# Substitutions in a minibinder designed against GreA

The target was transcription elongation factor GreA from the Microgenomates group.

Target sequence: MKKIIDLKFTKEGFENLRQELQNLTAKRPQVLTRMVAAREQGDLSENAGYHAAKEELARLDYRIRELKMFIKHSEIIKWSQSKTVKPGATVAVETEGQIRKFTIVGNLEADPLKNKISLISPLGAALLGKKVGQMAAVKIPDGQINYKIKTIK

Starting binder sequence: MKYSKKLFREAYILMIGKYMKPPNFEEDLEEIVKEVEEAGVKDEEEALKIILKKANEVWERKNR

Computed backbone of the complex, before any changes:
């Protein structure tokens, strides 16, 4: 099954990509130095420190290349205040007397711990296009949850 | 087994904010909610954070 890579980012998400790239680039010489030092300690085939550093360098180099590609091809979500839920919006919803907020982001920025939901996910799709006062139905295993749109910012 | 239906629903809703729900995720989430409940975490907000962290780890692992 192919994964769809959505390169839409909020301004914050894009800056986070740039910061991660900067941090990893700065970290690379330290990893390389550890690998070189471990190599000088003897037989490379039996040196766990060398192999660990080599693997870390490979992962770091892969992520650096990936971040450069994301940054080069990213599309910045340009959110401006709107009466309808659009990408980049933070939506407050109500169900059973409780208020929750979701921010609509691209796939790579989605994070349930930060209430960031993908615009192409079932939850994101249910909210997109809605106006304050409208209901969004979200399927769950025991039926559905109906959210009332309270604010769109 | 006893689950907090509220916590399961809250976690599930946030998790389906991700794309490509892995197979059997509902069962995985039920087990996670049970584990957190049995560990004695009583603060609802703290419990939800723990559930989401564990659920996200399962989600990412199954989609690799």
């Amino acid at each position: 099954m192919k994964k769809i890579i959505d390169l839409k980012f909020t301004k914050e998400g894009f800056e986070n990509l740039r910061q991660e790239l900067q941090n990893l680039t700065a970290k690379r010489p330290q990893v390389l130095t550890r690998m070189v030092a471990a190599r000088e300690q003897g037989d490379l085939s039996e040196n766990a420190g060398y192999h660990a550093a080599k693997e870390e360098l490979a992962r770091l180099d892969y992520r650096i290349r990936e971040l450069k590609m994301f940054i080069k091809h990213s599309e910045i979500i340009k959110w401006s205040q709107s009466k309808t839920v659009k990408p980049g919006a933070t939506v407050a919803v109500e169900t059973e007397g409780q208020i929750r907020k979701f921010t609509i982001v691209g796939n790579l920025e989605a994070d349930p711990l930060k209430n960031k939901i993908s615009l192409i996910s079932p939850l994101g799709a249910a909210l997109l296009g809605k106006k304050v006062g409208q209901m969004a139905a979200v399927k769950i295993p025991d039926g559905q949850i109906n959210y009332k749109i309270k604010t769109i910012k | 087994m006893k689950y907090s239906k509220k916590l399961f629903r809250e976690a599930y809703i946030l998790m389906i904010g991700k794309y490509m729900k892995p197979p059997n995720f509902e069962e995985d989430l039920e087990e996670i909610v049970k584990e957190v409940e049995e560990a004695g975490v009583k603060d609802e907000e703290e419990a939800l954070k723990i559930i989401l962290k564990k659920a996200n780890e399962v989600w990412e692992r199954k989609n690799r």

Every structure and binding outcome described here was computed, not measured.

## 1. F8→I and Y12→F

The variant carrying F8→I and Y12→F was predicted to be a weaker binder than the starting design, which remained the incumbent. Both original rings, on binder helix 1, had rested against target P141, with Y12 also meeting target I140. The variant could not be placed reliably, so the loss of a ring could not be weighed against the loss of a hydroxyl.

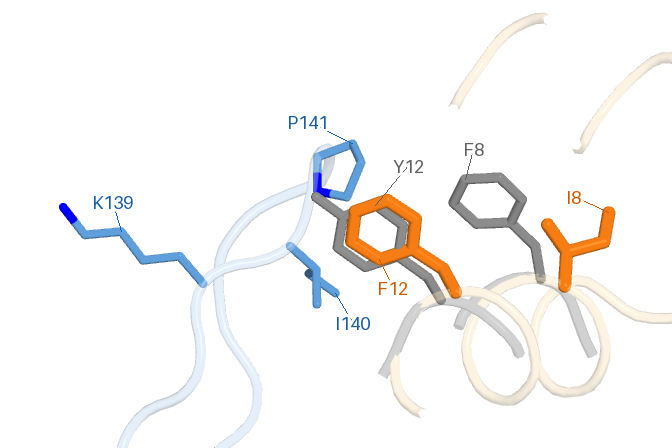
F8→I and Y12→F near target K139, I140 and P141, with old side chains gray, new ones orange and target residues blue. The close-ups each come from a single predicted structure, whose polar contacts are dashed; some don't hold up in repeat predictions, and the text doesn't count them.

## 2. G17→S and M20→Q

The G17→S, M20→Q variant was modelled to bind about as tightly as the incumbent and was not kept. In helix 1, G17 had made backbone hydrogen bonds to target S118 and S121; serine instead lay against target I117, possibly a compensating exchange. Loop residue M20 had only grazed the target's N-terminus, and glutamine found no lasting partner.

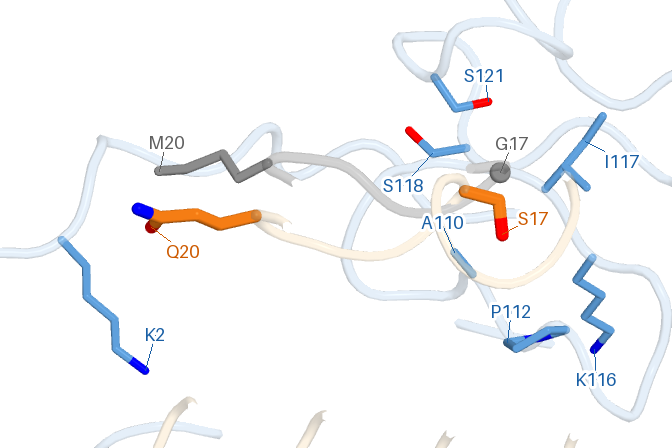
G17→S and M20→Q with target K2, I117, S118 and S121.

## 3. Y12→M and I16→Q

For Y12→M with I16→Q, the model expected binding to fall, and the pair was discarded. Methionine replaced the ring facing target I140 and P141, while glutamine put an amide where I16 had brushed nonpolar target P122, L123 and V138. Either could have been unfavorable, but no dependable complex emerged.

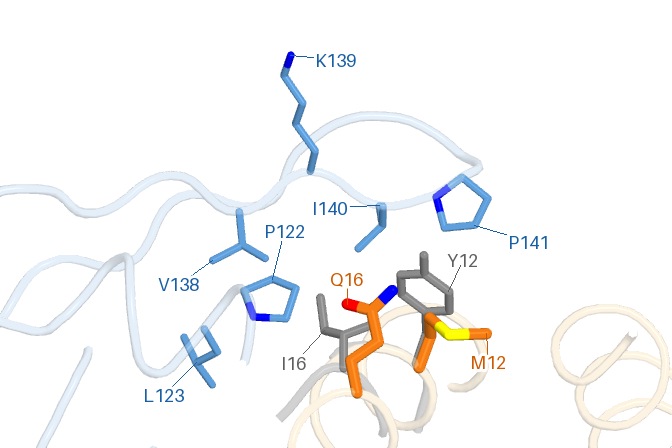
Y12→M and I16→Q with target P122, L123, V138, I140 and P141.

## 4. Y12→H and I13→H

Y12→H and I13→H together tended to worsen predicted binding and were dropped. Binder I13 had nestled among target L123, V138, I140 and I145. Of these, H13 retained only I145, although it hydrogen-bonded to target E96, R100 and Y147. Binder F8 and H12 both lacked the earlier contact with target P141. The new polar bonds apparently did not repay the lost hydrophobic packing.

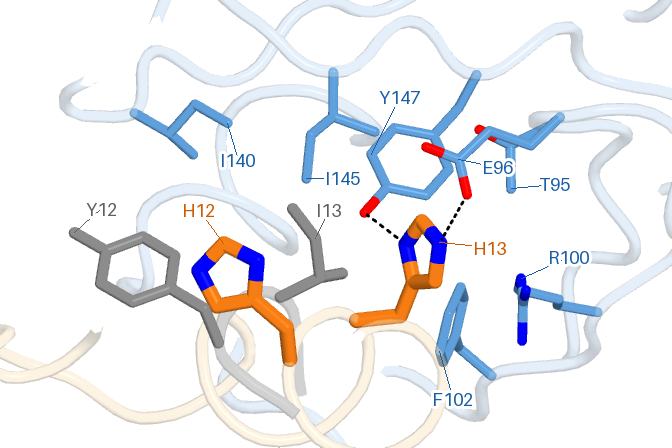
Y12→H and I13→H with target E96, R100, I140, I145 and Y147.

## 5. M15→Y and R64→D

Under M15→Y and R64→D, computed affinity stayed about level, and the incumbent stood. Tyrosine gave up the contact of M15 with target P112, but neighboring binder L14 gained one there, perhaps making up the difference. The binder's C-terminal residue engaged nothing consistently with either charge.

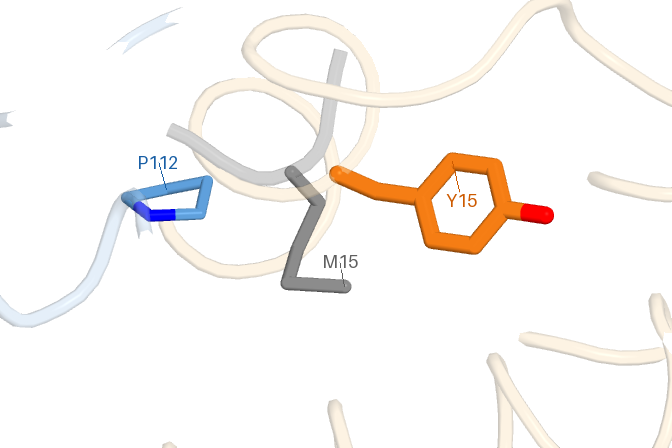
M15→Y near target P112.

## 6. R9→Y and I16→T

As a variant of the incumbent, R9→Y with I16→T was predicted to be about equally effective and was not adopted. Y9 kept arginine's contact with target I140, reached P141 and hydrogen-bonded to D142. Binder F8 meanwhile lost target P141, which may have cancelled the gain. Threonine, like I16 before it, made only glancing contact.

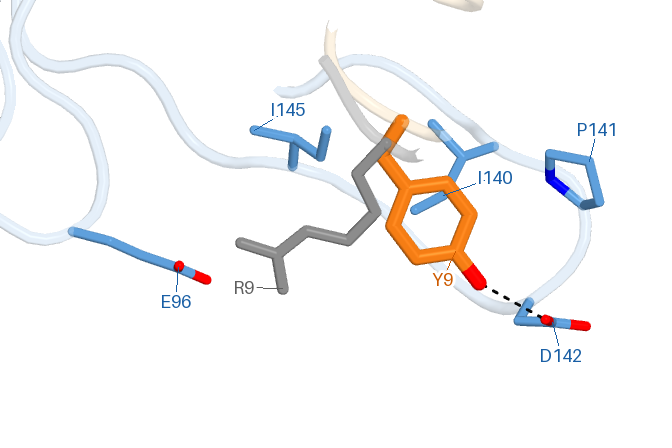
R9→Y with target I140, P141 and D142.

## 7. K18→H and N63→W

The K18→H, N63→W variant was expected to bind less tightly than the incumbent and was rejected. K18, at the end of helix 1, had leaned on target P112, whereas N63 in helix 3 had no stable partner. That made the lysine the likelier loss, though the variant's placement was too uncertain to confirm it.

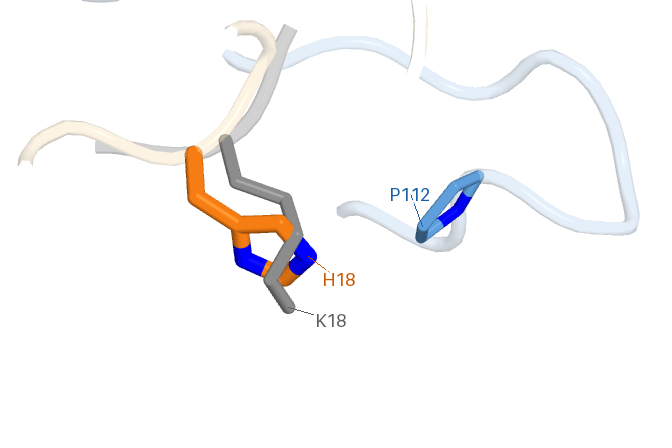
K18→H near target P112.

## 8. E10→D and E26→I

For E10→D with E26→I, binding was predicted to fall, and neither was retained. Both glutamates had been marginal to the interface. D10 in helix 1 now formed a salt bridge with target R100, and I26 in helix 2 settled against target P141. These seemingly favorable contacts did not explain the decline.

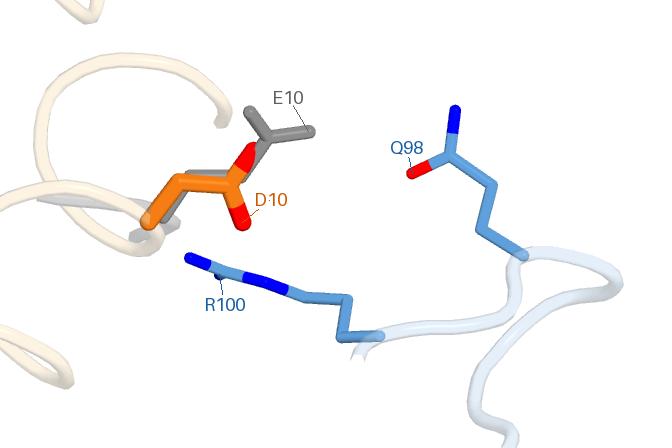
E10→D with target Q98 and R100.

## 9. Y12→L and L14→G

This round combined Y12→L and L14→G, which greatly worsened predicted binding and were discarded. No reliable arrangement was found. Leucine removed the aromatic surface facing target I140 and P141, and glycine deleted the side chain that had met target R100 and F102. Glycine's flexibility might also have destabilized helix 1.

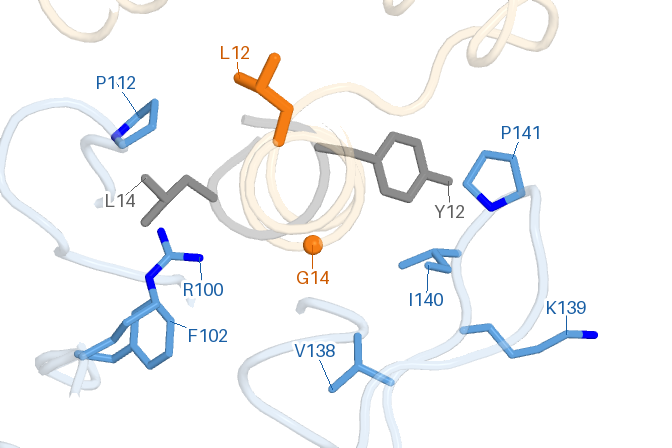
Y12→L and L14→G, overlaid on the incumbent's pose, with target R100, F102, I140 and P141.

## 10. Y12→V and L52→E

Under Y12→V and L52→E, modelled affinity moved sharply downward, leaving the incumbent in place. The complex was poorly defined. Short, branched valine probably could not cover target I140 and P141 as tyrosine had, and glutamate introduced a charge where L52, in helix 3, had met hydrophobic target P112 and L113.

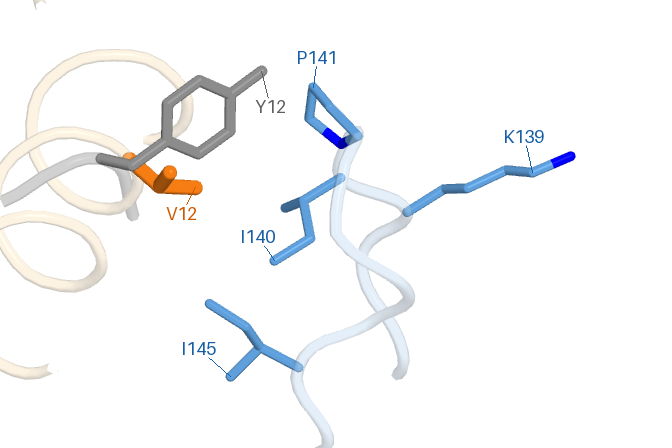
Y12→V with target I140, P141 and I145.

## 11. M20→I and E30→K

The variant with M20→I and E30→K was computed to be about as effective as the incumbent and was set aside. Neither I20 in the loop nor K30 in helix 2 held on to the target. A salt bridge appeared between binder E45 and target R100, without evident net benefit.

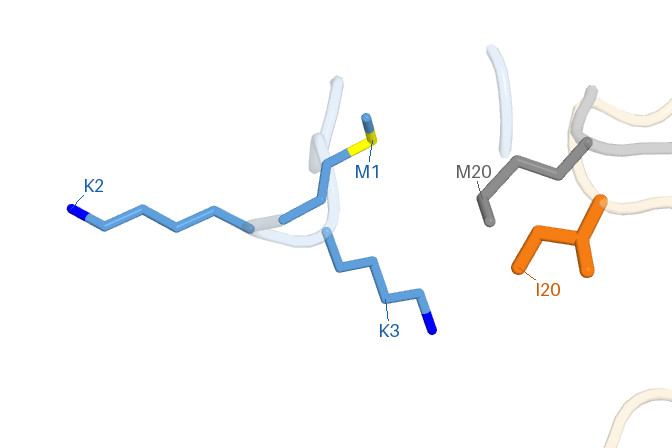
M20→I near target M1, K2 and K3.

## 12. G17→A and L52→Y

The G17→A, L52→Y variant was predicted to bind more tightly and became the incumbent. A17 preserved the backbone hydrogen bonds to target S118 and S121, which the serine variant had lacked, and added packing against target P112, I117 and L123. A methyl group plausibly suited this nonpolar site. Y52 kept leucine's partners, target P112 and L113.

The binder also shifted: its I16 gained a backbone hydrogen bond with target L123, and its L14 left target F102 for P112 and L113. Neither substitution could be credited separately.

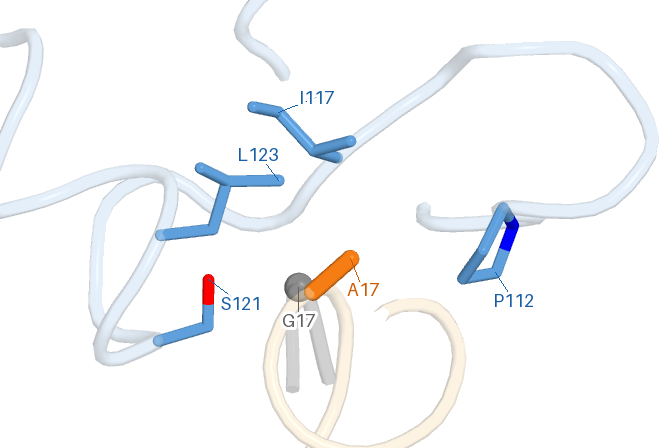
G17→A with target P112, I117, S121 and L123.

## 13. L14→A and A17→M

For L14→A with A17→M, the model expected binding to fall steeply, and the pair was rejected. A14 scarcely reached target P112, where leucine had covered both it and L113. M17 extended to target F102 and N115 but lost target L123 and the hydrogen bond to S121. Position 14 may have become too small, position 17 too large, or both.

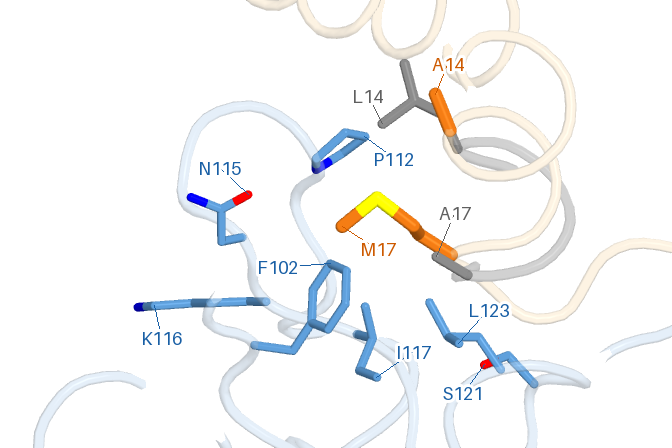
L14→A and A17→M with target F102, P112, N115, S121 and L123.

## 14. E10→V and L14→W

Next came E10→V and L14→W, which made predicted binding much worse and were not kept. E10 had merely skimmed target R100, while L14 lay against target P112 and L113. A bulky indole may have crowded that site, although no trustworthy complex was available to show it.

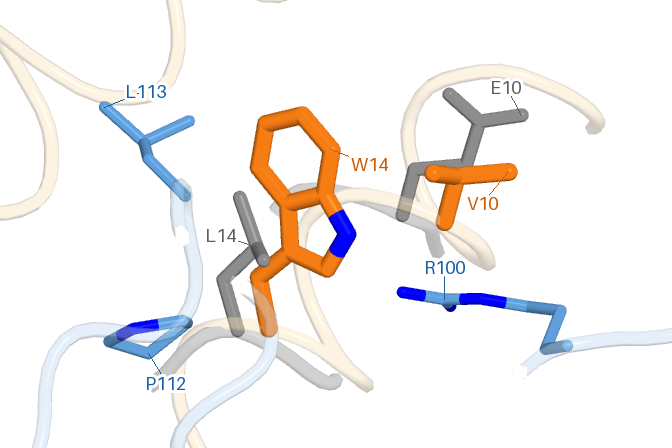
E10→V and L14→W with target R100, P112 and L113.

## 15. K18→E and Y19→L

Under K18→E and Y19→L, computed affinity dropped far below that of the incumbent, which was retained. Glutamate shortened the side chain beside target P112 and reversed its charge; loop residue Y19 had only lightly touched target S121 and P122. With the binding geometry unresolved, the cause remained uncertain.

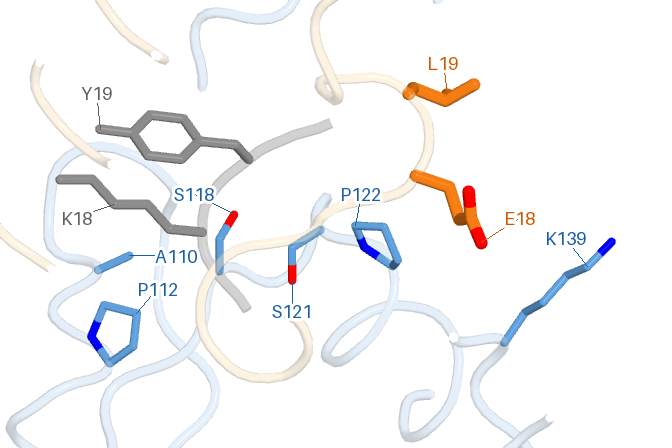
K18→E and Y19→L, overlaid on the incumbent's pose, with target P112, S121 and P122.

## 16. M20→P and Y52→F

As a variant of the incumbent, M20→P with Y52→F was a stronger binder in the predictions and was carried forward. M20 had come to rest on target P122; P20 instead met target I4 and I120, while binder P22 took over target P122 and binder I16 gained target V138. Proline may have stiffened the loop in a useful shape. F52 still contacted target P112 and L113, so that packing evidently needed no hydroxyl.

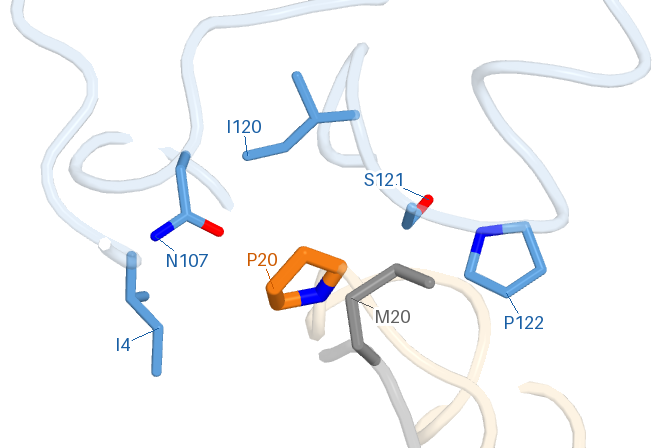
M20→P with target I4, I120 and P122.

## 17. K18→H and F52→L

The K18→H, F52→L variant was modelled to bind far less tightly than the incumbent and was discarded. H18 spread beyond target P112 to residues including F102 and I117, and formed a backbone hydrogen bond with target S118. However, L52 lost target P112, and binder F8 and R9 lost their packing along target I140, P141 and I145. Local gains at one end of helix 1 may have unseated the rest.

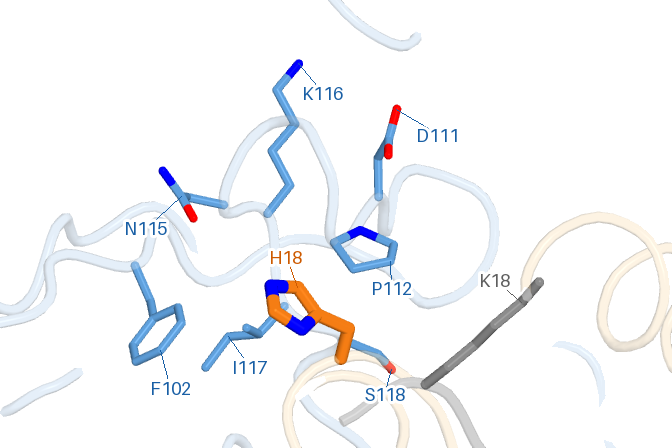
K18→H with target F102, P112, I117 and S118.

## 18. Y19→H and P22→Q

For the loop substitutions Y19→H and P22→Q, the model expected binding to rise, and this variant became the incumbent. H19, like tyrosine, stayed at the fringe of target S121 and P122, and Q22 gave up proline's contact with target P122. Neither change explained the gain directly. A new hydrogen bond from binder K18 to the backbone of target A110 suggested an indirect effect.

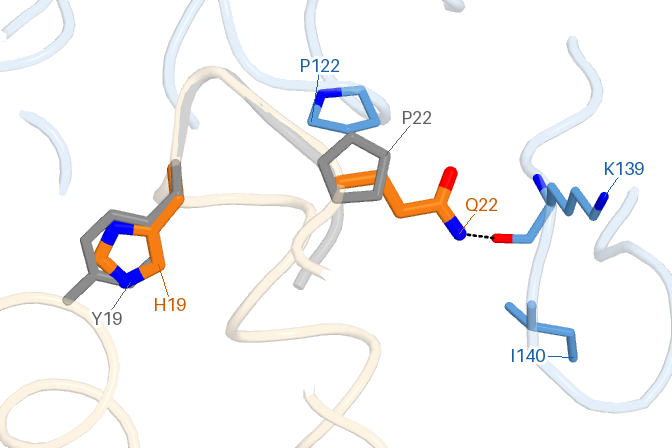
Y19→H and P22→Q with target P122, K139 and I140.

## 19. Y12→H and K21→D

This round paired Y12→H with K21→D, which severely worsened predicted binding and was rejected. Histidine offered a smaller, more polar ring where Y12 had covered target I140 and P141, and aspartate reversed a loop charge near target P122. The variant had no well-defined placement, but earlier results at position 12 pointed toward the loss of tyrosine.

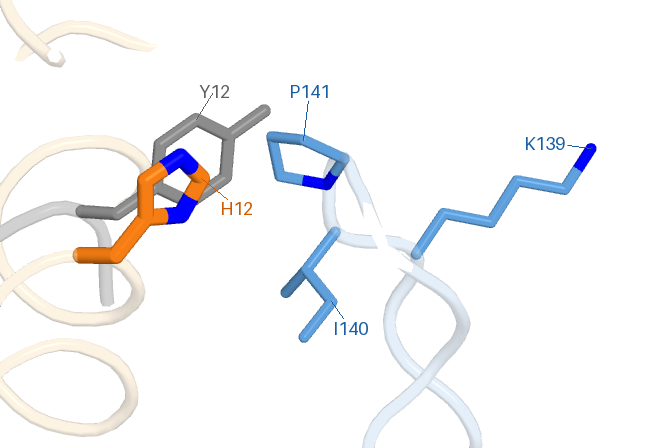
Y12→H with target K139, I140 and P141.

## Final design and target preferences

The best design came from round 18 and was predicted to bind far better than the start. Its net substitutions were G17→A, Y19→H, M20→P, P22→Q and L52→F.

Final binder sequence: MKYSKKLFREAYILMIAKHPKQPNFEEDLEEIVKEVEEAGVKDEEEALKIIFKKANEVWERKNR

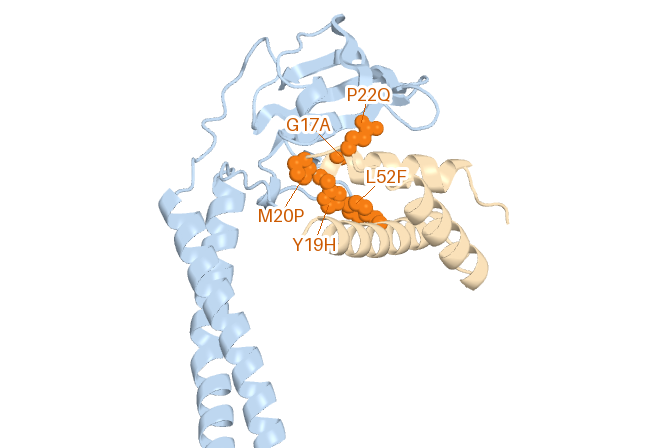
The final complex, with the target pale blue, the binder pale orange and side chains that differ from the start as orange spheres.

The predictions favored a largely hydrophobic interface along binder helix 1, secured by backbone hydrogen bonds. Because substitutions came in pairs, preferences at single positions remained inferences. A small nonpolar residue suited binder position 17, where alanine fitted against target P112, I117 and L123 while the backbone of I16 and A17 bonded to target S118, S121 and L123. Aromatic F8 and Y12 and aliphatic I13 covered the target patch of I140, P141 and I145, beside a salt bridge from binder R9 to target E96.

Around target P112 and L113, the predictions favored a medium-sized leucine at binder position 14, lysine at 18 and an aromatic ring at 52. Proline at 20 extended the interface to target I4 and I120. They argued against replacing binder Y12 or K18, making I13 polar, shrinking or greatly enlarging L14, and placing bulk at 17 or charge at 52. Added salt bridges and side-chain hydrogen bonds were no assurance of better predicted binding, particularly when existing nonpolar packing was lost.